# Mutating a nanobody against 5-carboxymethyl-2-hydroxymuconate Delta-isomerase

Our target was 5-carboxymethyl-2-hydroxymuconate Delta-isomerase from Streptomycetaceae. The site centred on a helix, with hydrophobic residues between charged ends, and the loop following it.

The target sequence: MPHITIDYSGELEAAFDRRAFVRELHPMVLARTGSAGVCKTFCRPAAETYAGEGEAGPVAFVHVEVGLLPGRPEPLKARLAEQVLALLDKHLPAAASPGGEVIRSAEIRDLAASYRLRNARRAVPVPHGSGG

The starting binder, a 123-residue nanobody: ELQLVESGGGLVQAGGSLTVSCAASGFTSGIEVFGWSRQAPGKERELVAMILGSGTAYYADTVEGRFTISRDNAKNTLYLQMNSLKPEDTAMYYCVATEIKRGRGSEIWKYYWGQGTQVTVSG

Numbering runs sequentially along each chain, without an antibody scheme. At the start, the binder's CDR2 loop covered target Pro27, its CDR3 reached target Arg19, and two acidic framework residues paired with target Arg32. Every structure and effect here was computed, with no experimental confirmation. Each variant was built on and compared with the best design so far, which we'll call the reference.

1. Following V33R, G53Y and Y58R, the binder was predicted to bind far more weakly. Binder Val33 and Tyr58 had rested on target Pro27, with Tyr58 also against target Met28; binder Gly53 had no steady partner. No reliable pose emerged, perhaps because two arginines suited that nonpolar patch poorly.

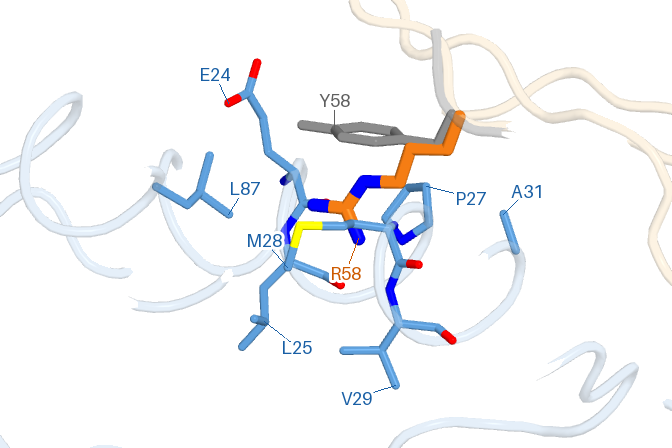
Y58R near target Pro27 and Met28, with the old side chain gray, the new one orange and target residues blue. Each close-up shows one of several predicted models, with close polar atoms joined by dashes; the description keeps to bonds found in a majority of the models.

2. The modelled grip of the S54H, Y58V variant loosened sharply. Binder Ser54 had made no lasting contact, so suspicion fell on losing the Tyr58 ring from target Pro27 and Met28. The new placement was too uncertain to check that.

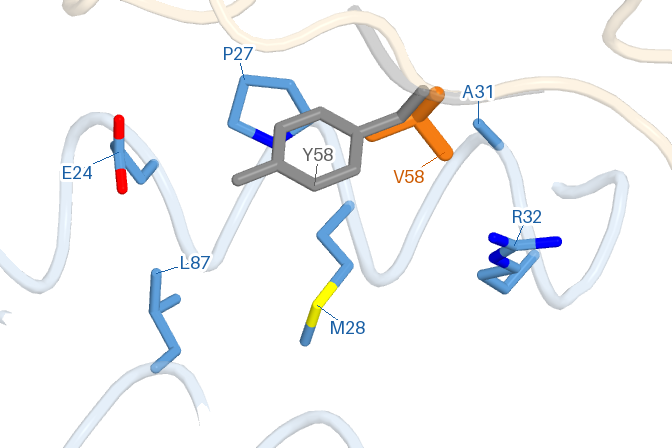
Y58V beside target Pro27, Met28 and Ala31.

3. Once V33T, G103R and S106G were made, the predicted interaction was strengthened, and this became the reference. Binder Thr33 only grazed target Pro27, where valine had packed, and positions 103 and 106 lacked steady contacts before and after. Binder Met50 gained packing on target Ala31, while binder Glu32 lost its salt bridge to target Arg23. These contacts did not clearly explain the gain.

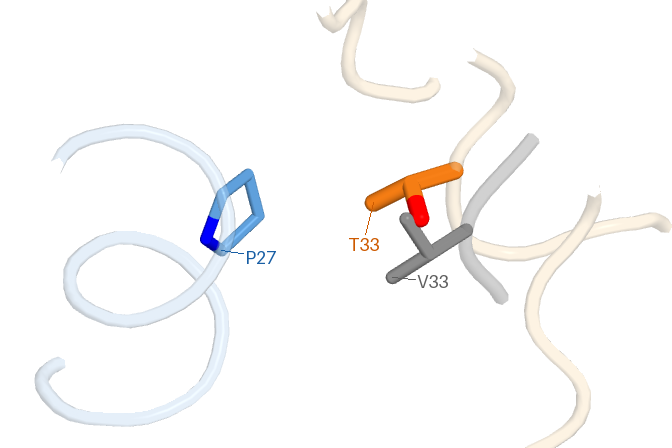
V33T beside target Pro27.

4. When L52I and E107Y were introduced, computed binding was greatly weakened. Binder Leu52 had lain against target Glu24 and Pro27, and binder Glu107 had formed salt bridges with target Arg19 and Arg23. Tyrosine cannot supply that negative charge, which may be why the variant found no dependable pose.

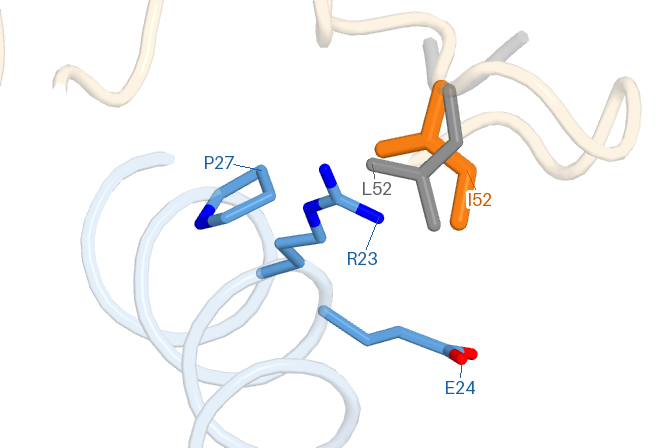
L52I with target Arg23, Glu24 and Pro27.

5. In the L52F, I100L, R102E variant, predicted recognition of the target was much poorer. Binder Ile100 had leaned on target Arg23, and binder Arg102 had sat against the like-charged target Arg19. Glutamate might have eased that repulsion, but with a bulkier residue 52 and a reshaped residue 100, the complex could not be confidently placed.

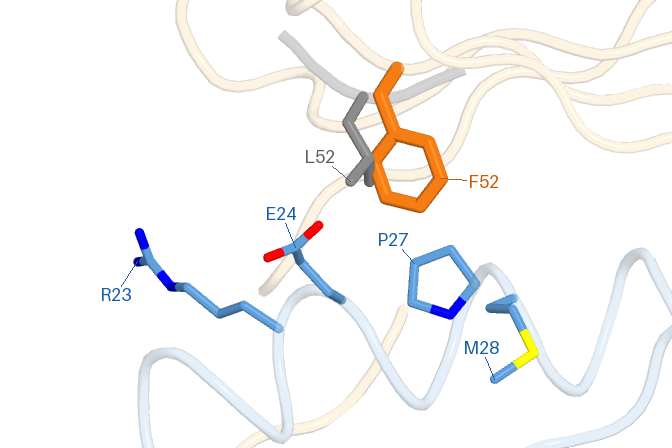
L52F near target Glu24, Pro27 and Met28.

6. With T98V, R102P and E107D in place, predicted binding rose, and all three were carried forward. Binder Asp107 kept the salt bridges to target Arg19 and Arg23. Proline at 102, just brushing target Arg23, removed a positive charge beside Arg19, which plausibly helped. Binder position 98 still had no steady contact. The pose also shifted, and binder Asp61 came against target Leu76.

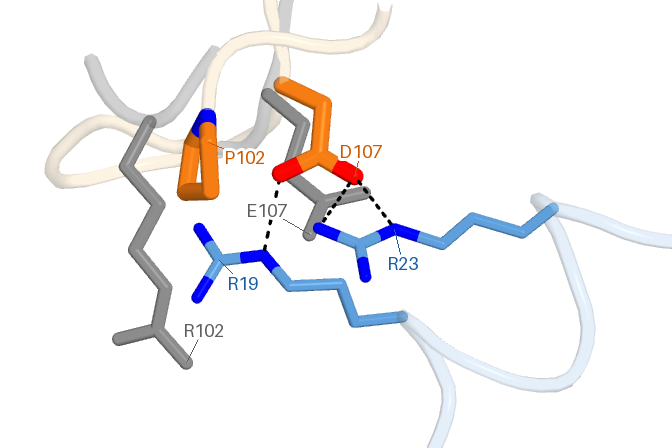
E107D and R102P with target Arg19 and Arg23.

7. Following M50I, D107W and W109H, the binder was expected to bind much more weakly. Binder Met50 had covered target Pro27 and Ala31, and binder Trp109 had spanned target Val22, Arg23, His26 and Pro27. No credible pose remained. Losing the acid at 107 was a likely cost, though altered packing could also have mattered.

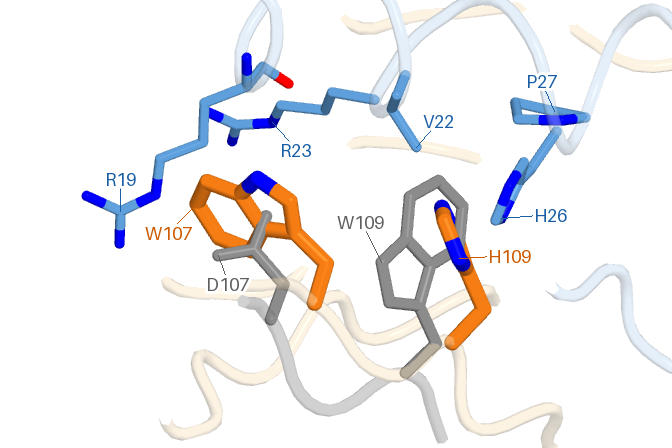
W109H and D107W near target Arg19, Arg23 and His26.

8. The predicted grip of the Y58L, R103S, G106A variant loosened greatly. Binder Tyr58 had pressed on target Met28, while binder Arg103 made a backbone hydrogen bond with target Arg19, which binder Gly106 skimmed. The pose became uncertain, possibly from losing the aromatic ring or glycine's flexibility.

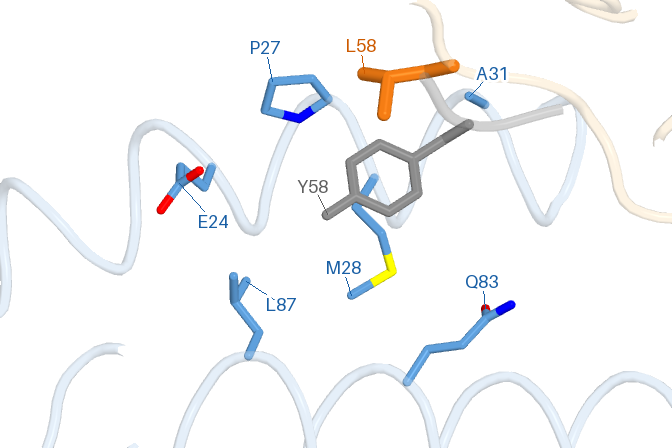
Y58L near target Glu24, Pro27 and Met28.

9. Once Y58I, G105N and Y111L were made, the modelled interaction was severely undermined. Binder Tyr111 had nestled against target Leu30, Val38 and Ala123, whereas binder Gly105 had only brushed target Arg19. Trading two interface rings for smaller aliphatic groups may explain why no convincing complex appeared.

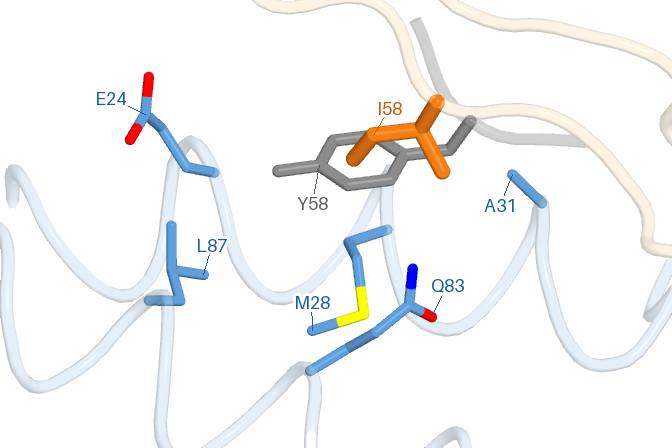
Y58I beside target Glu24, Met28 and Ala31.

10. When T33V and Y111V were introduced, predicted binding was weakened. Binder residue 33 packed against target Pro27 either way. Binder Val111, however, gave up tyrosine's partners for a glancing contact with target Pro125. The pose moved and binder Trp109 left target Val22, suggesting that valine was too short to anchor position 111.

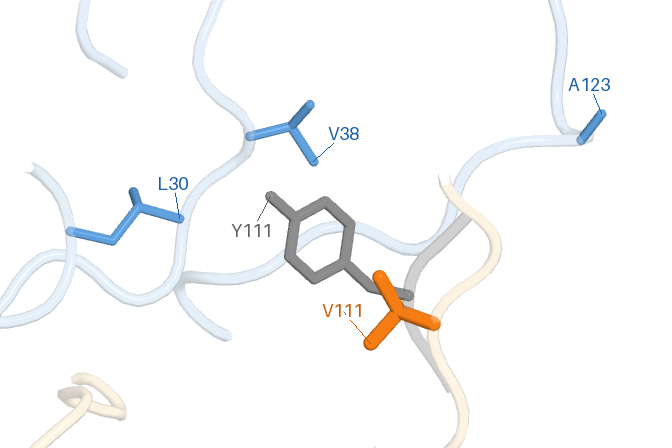
Y111V with target Leu30, Val38 and Ala123.

11. In the M50Y, I100E, Y111K variant, computed recognition was far poorer. All three binder positions had provided packing: Met50 on target Pro27 and Ala31, Ile100 on target Arg23, and Tyr111 around target Leu30. A bulky ring and two new charges may have disrupted that fit, but there was no trustworthy pose to inspect.

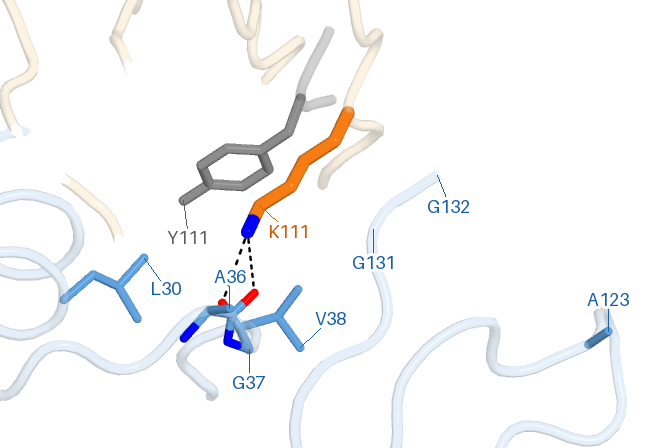
Y111K near target Leu30, Ala36, Gly37 and Val38.

12. With W109F and Y111R in place, modelled binding rose, giving a new reference. Binder Phe109 held on to target Val22 and Arg23 but gave up His26 and Pro27. Binder Arg111 exchanged tyrosine's packing for hydrogen bonds to the backbone of target Ala36 and Gly37. Arginine's reach and multiple donors suit an exposed loop, although neither mutation was tested alone.

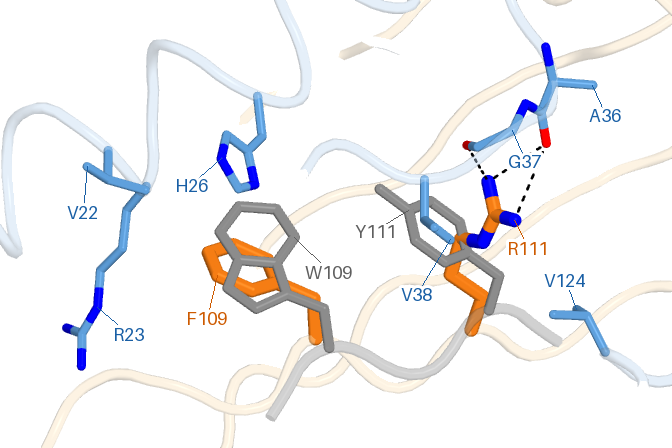
Y111R and W109F with target Val22, Arg23, Ala36 and Gly37.

13. Following T56N and Y59Q, the binder was predicted to bind more weakly. Binder Asn56 turned a light touch on target Glu24 into a hydrogen bond, and binder Gln59 kept the backbone hydrogen bond to target Arg32. So the contacts left this loss unexplained.

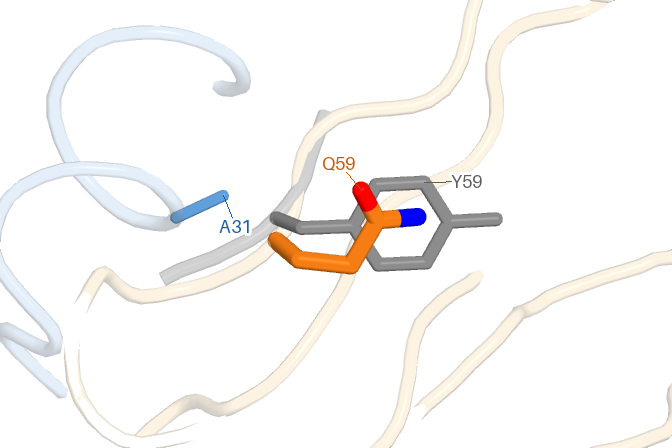
Y59Q near target Ala31.

14. The computed grip of the Y59K, F109Y variant loosened. Binder position 59 again kept its backbone bond to target Arg32. Binder Tyr109 only skimmed target Val22, Arg23 and His26, and binder Thr33 came off target Pro27. The added hydroxyl may have unseated the ring, or Tyr59 may have supported the binder's own structure.

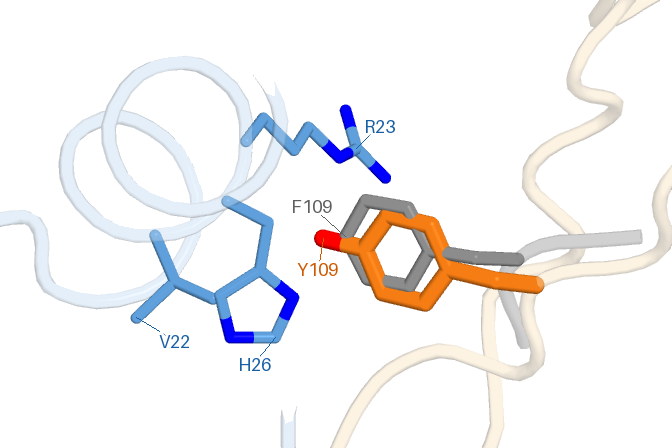
F109Y beside target Val22, Arg23 and His26.

15. Once L52D, Y58F and R111Q were made, the predicted interaction was badly undermined. Binder Tyr58 had been hydrogen-bonded to target Glu24, and phenylalanine lacks its hydroxyl. Aspartate at 52 risked repelling the same glutamate, and glutamine at 111 offered less reach toward the target loop. Without a reliable pose, these remained inferences.

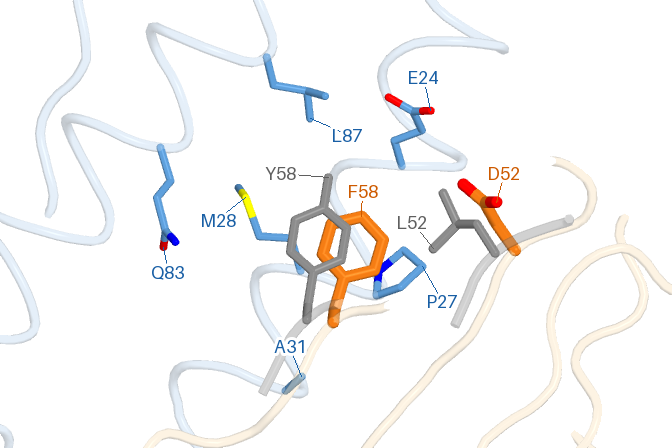
Y58F and L52D near target Glu24, Pro27 and Met28.

16. When L52F, R103E and D107Q were introduced, expected binding was greatly weakened. These mutations affected the binder's packing on target Glu24 and Pro27, its backbone bond to target Arg19, and its salt bridges to target Arg19 and Arg23. The placement became doubtful, with bulk at 52 and lost charge at 107 both plausible causes.

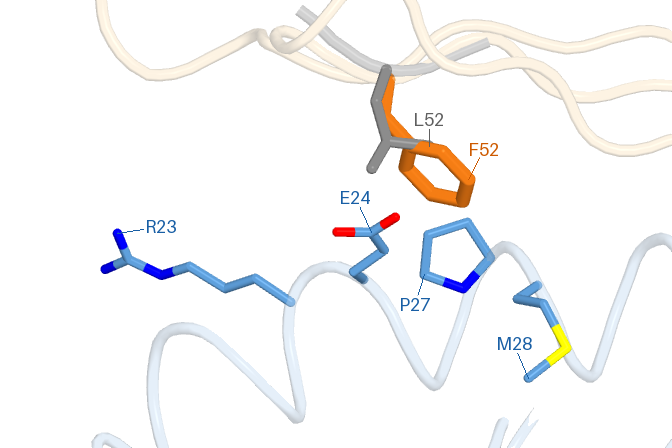
L52F with target Arg23, Glu24 and Pro27.

17. In the L52I, I100L, G106L variant, predicted recognition was much poorer. Binder Ile52 and Leu100 kept their predecessors' contacts, but Leu106 lost glycine's light touch on target Arg19, and binder Arg103 lost its backbone bond there. Binder Met50 and Asp61 left target Ala31 and Leu76 respectively, although binder Tyr58 gained target Pro27. Replacing glycine may have distorted CDR3.

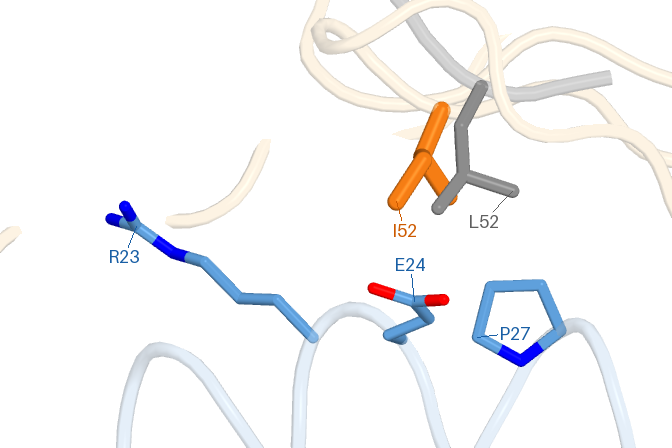
L52I beside target Arg23, Glu24 and Pro27.

The best design overall was variant 12, predicted to bind far better than the start. It carried V33T, T98V, R102P, G103R, S106G, E107D, W109F and Y111R.

Its sequence: ELQLVESGGGLVQAGGSLTVSCAASGFTSGIETFGWSRQAPGKERELVAMILGSGTAYYADTVEGRFTISRDNAKNTLYLQMNSLKPEDTAMYYCVAVEIKPRRGGDIFKRYWGQGTQVTVSG

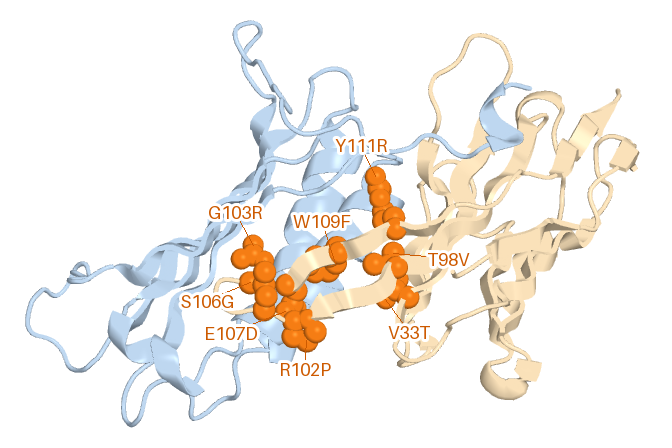
The final complex, with the target pale blue, the binder pale orange and the side chains that differ from the start as orange spheres.

So what did this target want? Since mutations always came in groups, the lessons for single positions are inferences. Opposite target Arg19 and Arg23, the predictions favored an acid at binder 107, no positive charge at 102, and glycine at 106. Along the helix, they favored hydrophobic packing from binder Met50, Leu52, Ile100 and Phe109, with Tyr58 offering both a ring and a hydroxyl. At the target loop, they favored arginine at binder 111, bonding to backbone. The binder's unmutated framework also carried the interface, with Leu47 against target Leu30, Ala31 and Gly34, and Asp61 and Glu64 paired with target Arg32.

As for what to avoid in the binder, every variant that replaced Leu52 or Tyr58, or removed the acid at 107, was predicted to bind far more weakly, and both that replaced Tyr59 also lost ground.